Client: The target is the myosin essential light chain from Branchiostoma.

Target sequence: MAEIEQSMIDEMKDGFPLFDNKGDGKIDGAQLGDVLRSFGLNPSNAEVEKIAKANEGKRLSFDDYLAIHKQVLGQGEVGSYEDFFEGLKLFDKEGTGLISGAELRHVLATLGEKLTEAQVDELMAGGGGQEDAEGNVNYDTFAKYLMLG

Starting binder sequence: SMLDYADKVAKLMKNKTDENEGEVEKEIRKVAREARAYLLKFIDEKGVTDPKKRKRALKILARLFRWKVLDRFEDRKKAPFYYLYLLMREVLGN

This is the structural model for those sequences.
């Protein structure tokens, strides 16, 4: 089971009250799908249905939620952003974690959505698309920037 | 509501053509700014006053808003990631 960094736990503690609609320090089991996804997890709808049913009619404390978060974190799920950035690994044959800015622009312009040059410029100007001194972009950083996290 | 804004954004994304692309981007930015105002009002109503926590709360709710937009697509992989990026940039004010 994956450990959660304390900084992430602190973020979740700060955000947990956003979902406490009764002001009692707890959340409804029915909210679990929204809460999990707000905190960066991508469970399937089927998994959320199962978890919500198991907690039907319950008010959950932060500690109750944290146990559920850890369970879901260990299961993982593939999304469209992850599929896109797994594709970028094909251009990183040496496993450096880097892709040249020119290659990234080409991929953005020709694959998937076939972005315009202006749209590519806007994505690359974001903080995650910065080229290093050798003209390379860390594509994990780029992906996290686009995914807000 | 957040769901109403998500419906609007998803409709704009689904109706995009080469001919209306500029108008679609403009309308998405407008809806995103409205959604930002709604989310900030919600955060204020929850009594979140610390600027650092307020920024975290907005990011947390922006993730939920993005998910609600994605949920409008039968296949989430077909949601255009450029417009999702644009949406989130505008919601967060970046």
């Amino acid at each position: 089971m994956a450990e959660i960094e304390q900084s992430m736990i602190d973020e979740m503690k700060d955000g947990f009250p956003l979902f406490d609609n009764k002001g009692d320090g707890k959340i409804d089991g029915a909210q679990l799908g929204d809460v999990l996804r707000s905190f960066g997890l991508n469970p399937s709808n089927a998994e959320v249905e199962k978890i919500a049913k198991a907690n039907e009619g319950k008010r959950l404390s932060f500690d109750d939620y944290l146990a559920i978060h850890k369970q879901v974190l260990g299961q993982g799920e593939v999304g469209s952003y992850e599929d896109f950035f797994e594709g970028l690994k094909l251009f990183d044959k040496e496993g450096t974690g880097l892709i040249s800015g020119a290659e990234l622009r080409h991929v953005l312009a020709t694959l998937g959505e076939k972005l315009t040059e202006a749209q590519v410029d806007e994505l690359m100007a974001g903080g995650g698309g910065q080229e290093d001194a050798e003209g390379n972009v860390n594509y994990d950083t780029f992906a996290k920037y686009l995914m807000l996290g | 509501s957040m769901l109403d804004y998500a419906d609007k954004v998803a409709k704009l994304m689904k109706n995009k053509t080469d001919e209306n692309e500029g108008e679609v981007e403009k309308e998405i930015r407008k809806v995103a700014r409205e959604a930002r105002a709604y989310l900030l009002k919600f955060i204020d109503e929850k009594g979140v006053t610390d600027p650092k926590k307020r920024k975290r709360a907005l990011k947390i709710l922006a993730r939920l808003f993005r998910w609600k937009v994605l949920d409008r697509f039968e296949d989430r992989k077909k949601a255009p990631f450029y417009y999702l990026y644009l949406l989130m940039r505008e919601v967060l004010g970046n």

Consultant: Every structure and every binding effect discussed here is a computed prediction, not a measurement.

Client: The first candidate carries two loop replacements in the binder, Arg76Pro and Ala79Val. How does it compare with the starting design?

Consultant: It is predicted to improve binding, so it becomes the parent. Arg76 only grazes the target's Ser80, and Pro76 does little more, brushing Gly79 and Ser80. Ala79 has a marginal contact with Glu113, whereas Val79 forms a backbone hydrogen bond to Ser80. Elsewhere, Arg89 gains contact with Tyr145 and Phe42 loses Leu18. Proline's rigidity may steady the loop, but these small contact changes don't settle the cause, and the two replacements can't be separated.

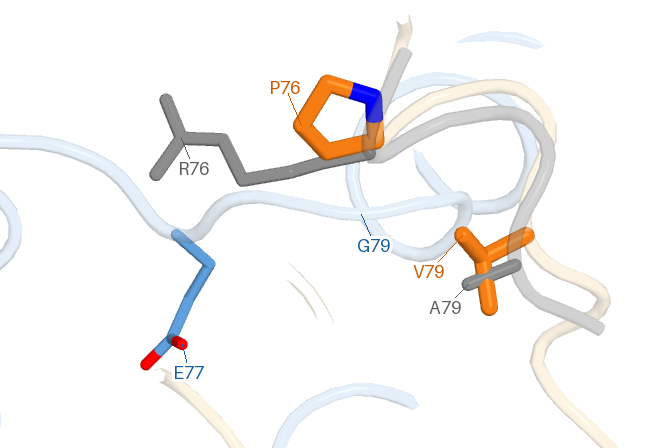
Binder replacements Arg76Pro and Ala79Val near target residues Glu77 and Gly79, with old side chains gray, new ones orange and target residues blue. Only one of the repeated predictions is pictured each time, with dashes for its possible hydrogen bonds; only those that persist from model to model count as bonds in the text.

Client: The next candidate combines Lys46Met on helix 2 with Arg63Lys on helix 3. What happens?

Consultant: Predicted affinity decreases sharply, and the parent stays. In the parent, Lys46 lies along Leu18 and hydrogen-bonds to the backbone of Asp20. Arg63 pairs with Glu11 in a salt bridge, hydrogen-bonds to the backbone of Ser38 and rests on that residue. With both replaced, the model finds no reliable placement for the binder. Lysine keeps arginine's charge but offers fewer hydrogen bonds, which may matter at 63, though Met46 could share the blame.

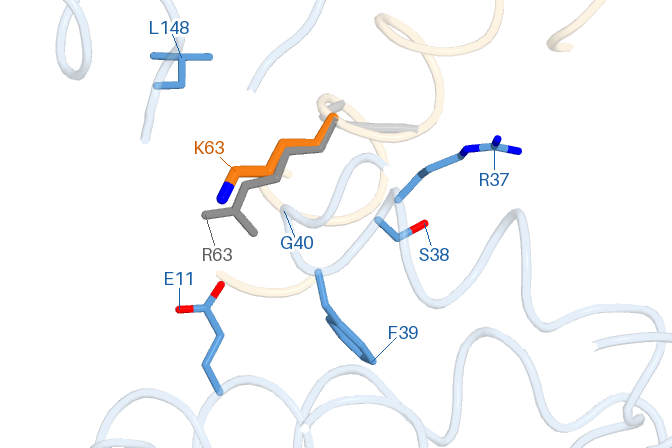
Arg63Lys, laid onto the earlier design's pose, with target residues Glu11, Arg37, Ser38, Phe39, Gly40 and Leu148.

Client: Now three replacements together: Ala57Gln on helix 3, Pro80Gly in the loop and Phe81Leu at the start of helix 4?

Consultant: This candidate is predicted to boost binding and becomes the new parent. Ala57 touches Leu18; Gln57 keeps that contact and adds a hydrogen bond to the backbone of Asp14. Position 80 has only marginal contacts either way. Phe81 covers a wide patch including Phe84, Leu108 and Leu146, while Leu81 covers a smaller one: Tyr81, Phe84 and Leu146. It also loses its backbone hydrogen bonds to Ser80 and Glu113. Gln57's polar side chain plausibly helps, since alanine's cannot hydrogen-bond, but no candidate tests it alone.

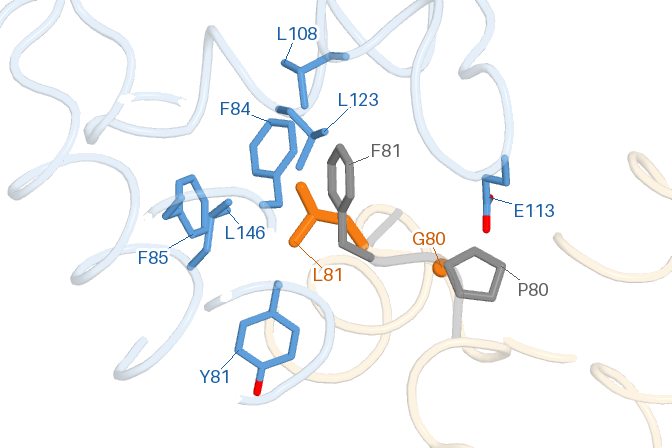
Phe81Leu and Pro80Gly, with target residues Tyr81, Phe84, Phe85, Leu108, Glu113, Leu123 and Leu146.

Client: What do Arg29Lys and Lys46Val, both on helix 2, do alongside Lys77Arg in the loop?

Consultant: Together they are predicted to diminish binding, so the parent is unchanged. Arg29 holds a salt bridge with Glu122, and Lys77 holds one with Asp83; neither Lys29 nor Arg77 keeps a lasting contact. Val46 does settle against Pro17 and Leu18, where Lys46 has only a glancing touch. The likely reason for the drop is the loss of two charge pairs, which the added greasy contact doesn't offset.

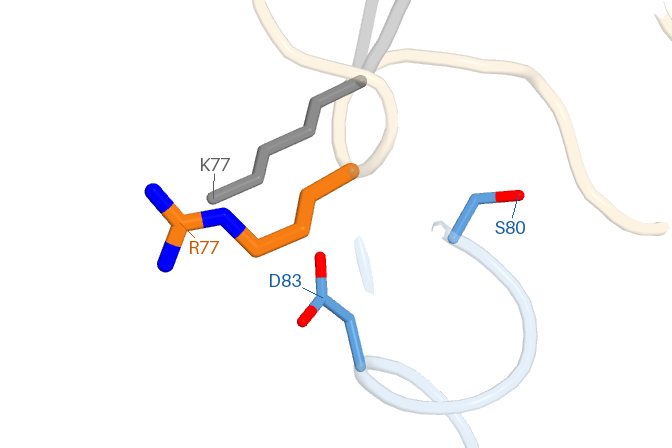
Lys77Arg, with target residues Ser80 and Asp83.

Client: And Phe42Glu on helix 2 with Tyr85Phe on helix 4?

Consultant: Predicted affinity is essentially unchanged, and the parent is kept. Phe42 touches Leu18, a contact Glu42 gives up. Tyr85 sits among Glu122, Leu123, Tyr145 and Leu146 and hydrogen-bonds to the backbone of Glu122. Phe85 keeps all four neighbors but loses the hydrogen bond. Retaining the aromatic ring probably preserves most of what position 85 contributes.

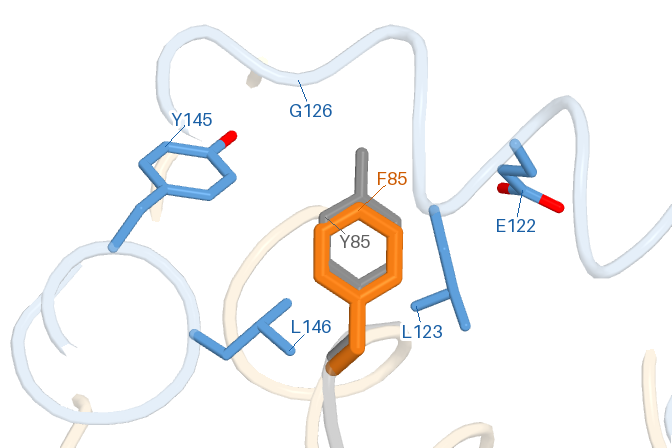
Tyr85Phe, with target residues Glu122, Leu123, Gly126, Tyr145 and Leu146.

Client: What of two neighbors on helix 3, Arg63Gln and Leu64Val?

Consultant: This pair is predicted to impair binding severely, and the parent remains. Arg63 has its salt bridge with Glu11, hydrogen bonds to the backbones of Ser38 and Leu148, and contact with both residues. Leu64 rests on Phe19 and Asp34. The candidate gives no dependable pose, so its new contacts can't be read. Uncharged glutamine cannot form the salt bridge with Glu11, a likely factor, but the smaller Val64 may contribute too.

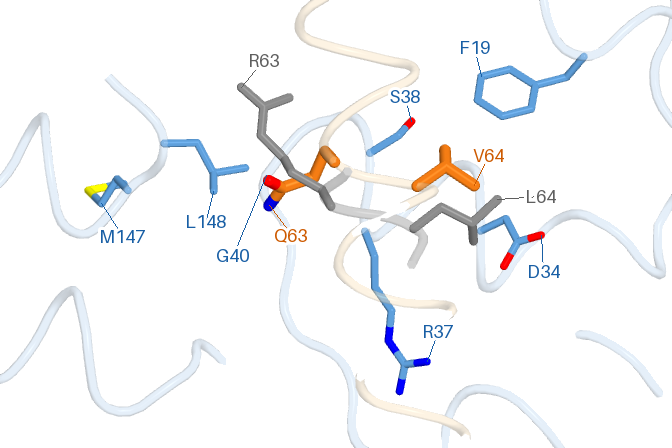
Arg63Gln and Leu64Val, with target residues Phe19, Asp34, Arg37, Ser38, Gly40, Met147 and Leu148.

Client: The following candidate has Lys53Glu and Arg63Lys on helix 3, plus Tyr82Phe on helix 4. Where does it land?

Consultant: Far below the parent, which stays in place: predicted affinity decreases by a large margin. Lys53 lies against Asp14, and Glu53 puts a second negative charge beside it. Lys63 still touches Ser38 and Leu148 but loses the salt bridge and hydrogen bonds of Arg63. Phe82 stays on Leu115 and Gln119 but gives up Tyr82's hydrogen bond to Glu122. Poorer charge matching with the target's acidic residues probably contributes, though the three effects can't be divided.

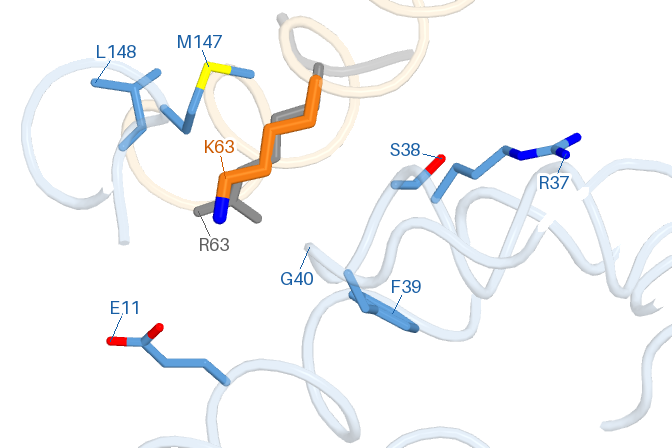
Arg63Lys, with target residues Glu11, Arg37, Ser38, Phe39, Gly40, Met147 and Leu148.

Client: Suppose Gln57Tyr joins Arg63Lys and Tyr82Phe, with Lys53 left alone?

Consultant: Binding is again predicted to be much weaker than the parent's, so nothing carries forward. Tyr57 keeps the hydrogen bond to Asp14's backbone and the contact with Leu18, and adds Gly15. Lys63, however, has only faint contacts with Arg37, Ser38 and Leu148, without Arg63's salt bridge to Glu11. Phe82 retains its surroundings but not the hydrogen bond to Glu122. The lost polar links at 63 and 82 are the likelier cause, but they change together here.

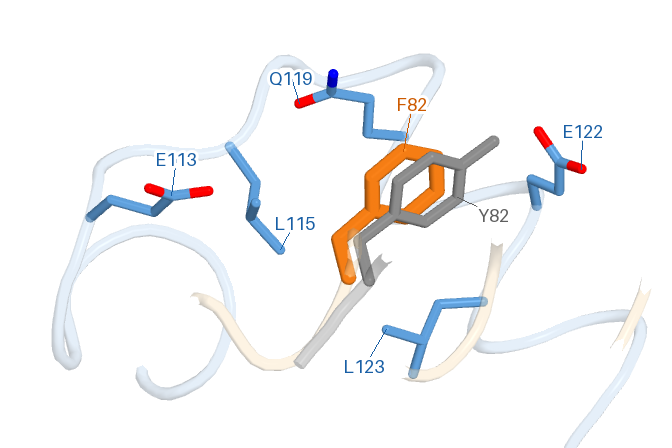
Tyr82Phe, with target residues Glu113, Leu115, Gln119, Glu122 and Leu123.

Client: How about Ile60Met on helix 3 with Tyr85Phe on helix 4?

Consultant: That candidate is predicted to diminish binding greatly, leaving the parent as it is. Ile60 nestles among Glu11, Leu18, Phe19, Ser38 and Phe39. Met60 loses Leu18 and Phe19 while gaining Gly15, and Arg63's salt bridge with Glu11 also disappears. Phe85 keeps its neighbors without the hydrogen bond. Because Tyr85Phe is tolerated beside Phe42Glu, suspicion leans toward Met60, whose longer, more flexible chain may fill the site less well; this remains unproven.

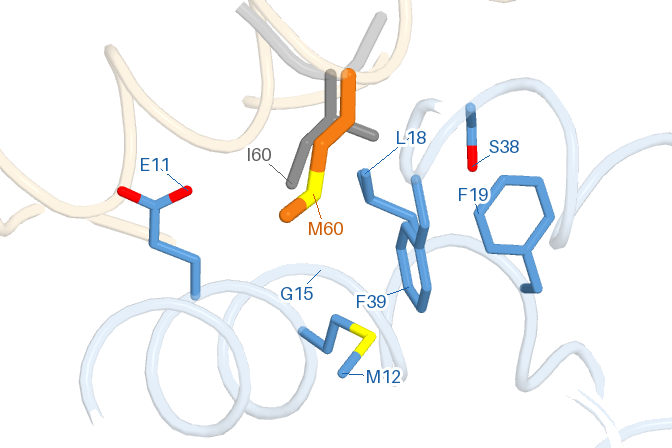
Ile60Met, with target residues Glu11, Met12, Gly15, Leu18, Phe19, Ser38 and Phe39.

Client: Next is a single replacement near the start of helix 4, Leu84Pro. Its effect?

Consultant: It is predicted to improve binding, and the candidate becomes the parent. As the only change, Leu84Pro gets the credit, but the contacts don't clearly explain it. Leu84 rests on Tyr81, while Pro84 just grazes it. Elsewhere, Lys46 regains Leu18 and Tyr82 gains a backbone hydrogen bond to Glu113, while Leu81 loses Leu146.

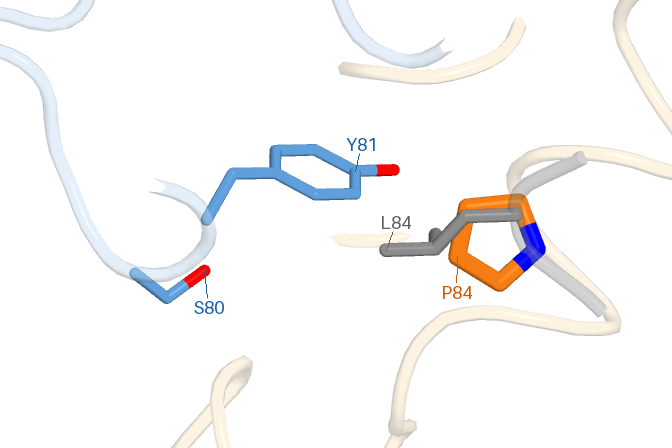
Leu84Pro, with target residues Ser80 and Tyr81.

Client: What follows from Lys46Glu on helix 2, Ile60Arg on helix 3 and Tyr85Trp on helix 4?

Consultant: A large predicted loss of affinity, and the parent stands. Glu46 still touches Leu18. Arg60 hydrogen-bonds to the backbone of Glu11 but, unlike Ile60, no longer reaches Leu18 or Phe19. Trp85 adds Leu148 to Tyr85's neighbors yet loses the hydrogen bond to Glu122's backbone. Arg56 also loses its contacts with Asp10 and Asp14. A charged side chain probably suits the greasy site at 60 poorly, though all three changes may play a part.

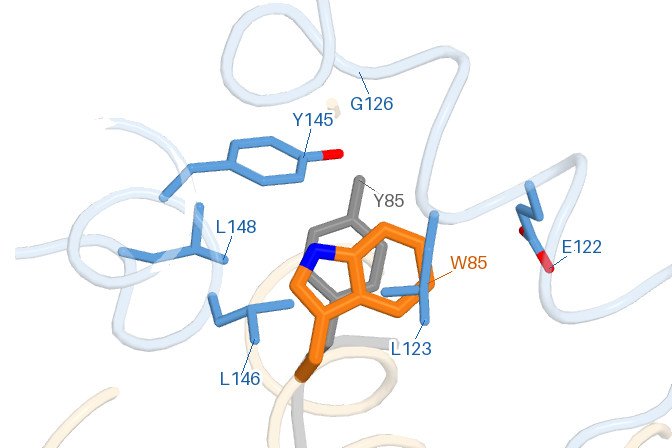
Tyr85Trp, with target residues Glu122, Leu123, Gly126, Tyr145, Leu146 and Leu148.

Client: And Arg89Glu alone, further along helix 4?

Consultant: On its own it is predicted to impair binding severely, so the parent is retained. Arg89 has no lasting contact, and Glu89 merely brushes Tyr145. The visible losses are on helix 2, where Glu21 drops its hydrogen bond to Gln119 and Arg29 its salt bridge with Glu122. Why a change at 89 should disturb them isn't evident from the contacts.

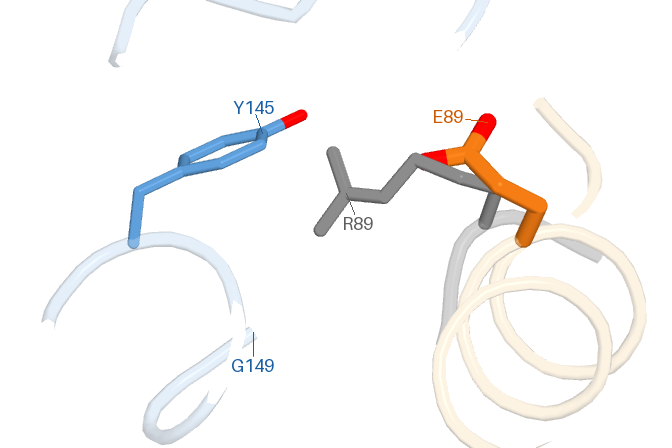
Arg89Glu, with target residues Tyr145 and Gly149.

Client: What if Arg89Glu comes with two other helix 4 replacements, Leu81Ile and Tyr85Phe?

Consultant: This combination is predicted to boost binding and becomes the parent. Ile81 keeps Leu81's contacts with Tyr81 and Phe84 and its backbone hydrogen bond to Glu113. Phe85 loses the hydrogen bond to Glu122's backbone but sits against Glu122, Leu123, Gly126 and Leu146. Glu89 now rests on Tyr145 and hydrogen-bonds to it, as does Asn94. Those new polar links may be what helps. Since Arg89Glu alone fares far worse, its value appears to depend on its companions.

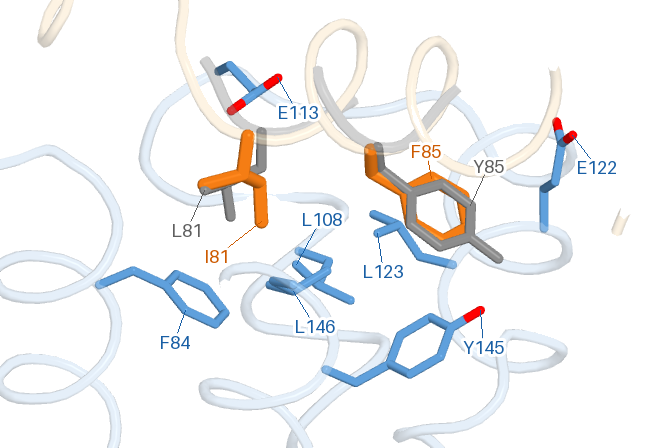
Tyr85Phe and Leu81Ile, with target residues Phe84, Leu108, Glu113, Glu122, Leu123, Tyr145 and Leu146.

Client: Consider Gln57Met and Arg63Glu on helix 3 with Tyr83Leu on helix 4?

Consultant: Predicted affinity decreases heavily, and the parent holds. Met57 still touches Leu18 but can't replace Gln57's hydrogen bond to the backbone of Asp14. Glu63 keeps only Ser38, losing the salt bridge with Glu11 and the contacts with Leu148. Tyr83 has just a faint contact with Gln119, and Leu83 has none. Reversing the charge opposite Glu11 is a probable cause, though not an isolated one.

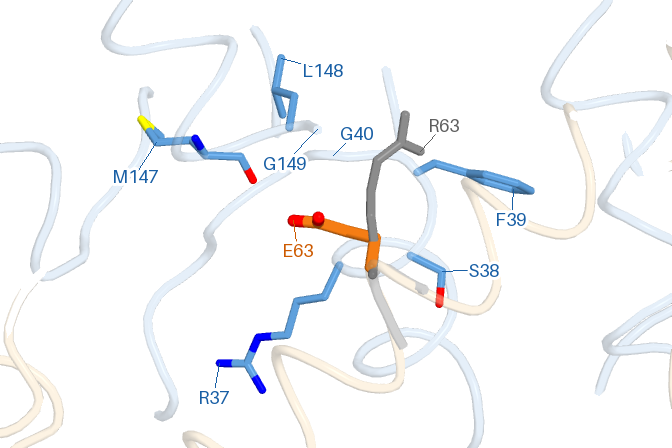
Arg63Glu, with target residues Arg37, Ser38, Phe39, Gly40, Met147, Leu148 and Gly149.

Client: Gly80Tyr in the loop, paired with Phe85Asp on helix 4?

Consultant: The pair is predicted to weaken binding greatly; the parent is unchanged. The whole pose shifts. Tyr80 finds no stable partner, and Asp85 only skims Thr110 and Lys114, where Phe85 lies against Glu122, Leu123, Gly126 and Leu146. Glu21 and Glu25 also lose their hydrogen bonds to Gln119. A small charged side chain is a poor substitute for an aromatic ring beside leucines, which may explain part of the drop.

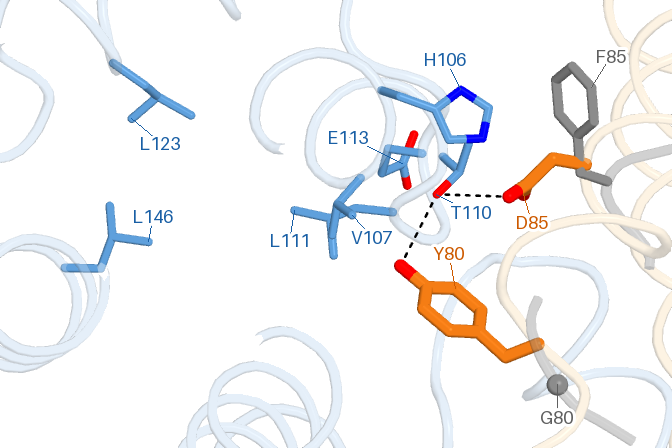
Phe85Asp and Gly80Tyr, with target residues His106, Val107, Thr110, Leu111, Glu113, Leu123 and Leu146.

Client: Phe85Leu and Leu86Phe, side by side on helix 4?

Consultant: They too are predicted to diminish binding by a wide margin, and the parent remains. Leu85 touches Leu123, Tyr145 and Leu146 but no longer Glu122 or Gly126. Position 86 barely meets Glu122 before or after. Further away, Glu25's hydrogen bond to Gln119, Arg29's salt bridge with Glu122 and Asn94's hydrogen bond to Tyr145 all vanish. Leucine's lack of an aromatic ring may matter at 85, but Phe86 isn't excluded.

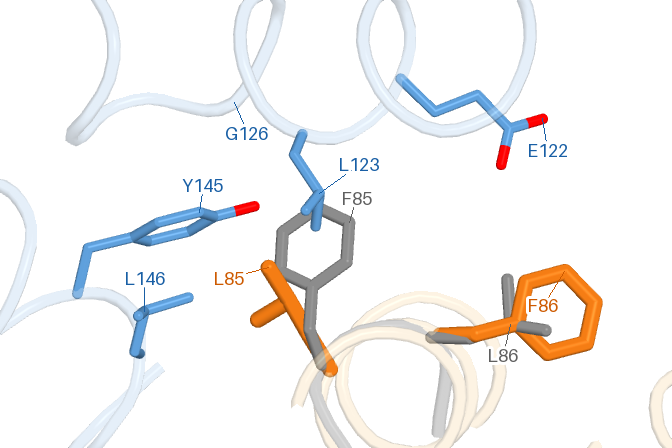
Phe85Leu and Leu86Phe, with target residues Glu122, Leu123, Gly126, Tyr145 and Leu146.

Client: What about Glu25Asn on helix 2 with Gly80Leu in the loop?

Consultant: The prediction is much weaker binding, with a shifted pose, so the parent stays. Glu25 hydrogen-bonds to Gln119 despite sitting near the like-charged Glu122; Asn25 makes no lasting contact. Gly80 grazes Ser80 and Glu113, while Leu80 grazes Leu146 and Met147. Glu21's hydrogen bond to Gln119 and Arg29's salt bridge with Glu122 are lost as well. Leu80's added bulk may push the binder out of place, but Asn25 could also contribute.

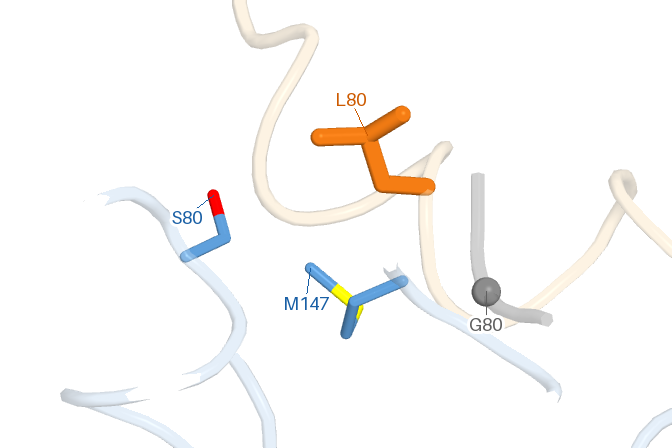
Gly80Leu, with the old binder laid onto the new pose, and target residues Ser80 and Met147.

Client: And Trp67Tyr by itself on helix 3?

Consultant: It leaves predicted affinity about level, and the parent is kept. Trp67 hydrogen-bonds to Asp34 and lies against Arg37. Tyr67 keeps the Arg37 contact and hydrogen-bonds to that residue instead. Both side chains are aromatic and can hydrogen-bond, which probably explains the even result.

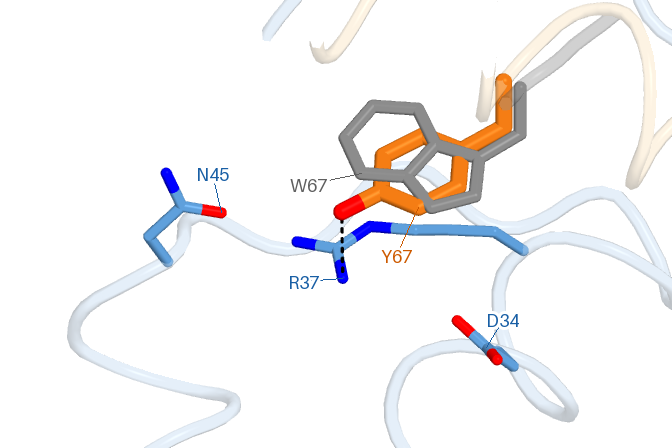
Trp67Tyr, with target residues Asp34, Arg37 and Asn45.

Client: Which design stands as the overall best?

Consultant: The candidate that joins Leu81Ile, Tyr85Phe and Arg89Glu, built on the earlier gains. Its predicted affinity is far higher than the starting design's.

Final binder sequence: SMLDYADKVAKLMKNKTDENEGEVEKEIRKVAREARAYLLKFIDEKGVTDPKKRKRQLKILARLFRWKVLDRFEDPKKVGIYYPFLLMEEVLGN

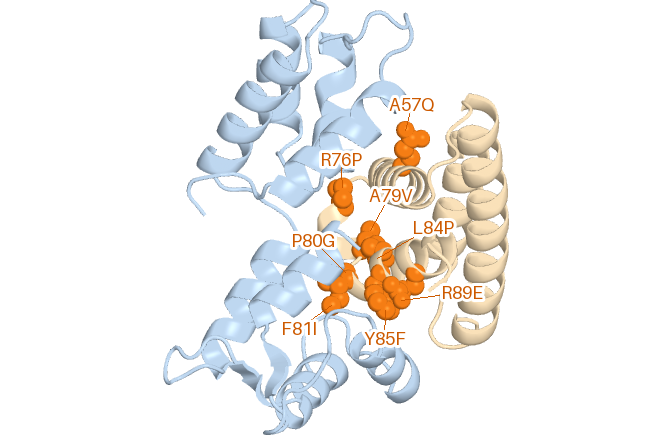
The whole final complex, target pale blue and binder pale orange, with side chains that differ from the start as orange spheres.

Client: So what does this target want from a binder?

Consultant: The predictions favor a positively charged face on helices 2 and 3. Arg29 meets Glu122, Lys53 and Arg56 meet Asp14, Arg63 meets Glu11, and Lys68 meets Asp34. Arg63 looks the most demanding: lysine, glutamine and glutamate all appear only in candidates that fare far worse, though always with other changes. Acidic side chains facing Glu11 or Asp14 are best avoided.

Between those charges, position 60 favors isoleucine against Leu18, Phe19 and Phe39; methionine and arginine both occur in much weaker combinations. Gln57 adds a useful-looking hydrogen bond to Asp14's backbone, but its benefit isn't isolated.

On helix 4, position 85 favors phenylalanine or tyrosine beside Leu123 and Leu146. Leucine, aspartate and tryptophan all appear in poor combinations, so an aromatic ring alone may not suffice. Tyr82, which hydrogen-bonds to Glu122, is worth keeping, although its loss is only seen together with Arg63Lys. Pro84 is the one gain credited to a single replacement. Glu89 is favored only in the company of Ile81 and Phe85.

In the loop, Gly80 is the cautious choice, since both bulkier versions come with a shifted pose. Position 67 accepts tryptophan or tyrosine, and Phe42 seems dispensable, at least beside Phe85. Where replacements were made together, these remain leanings to test one at a time.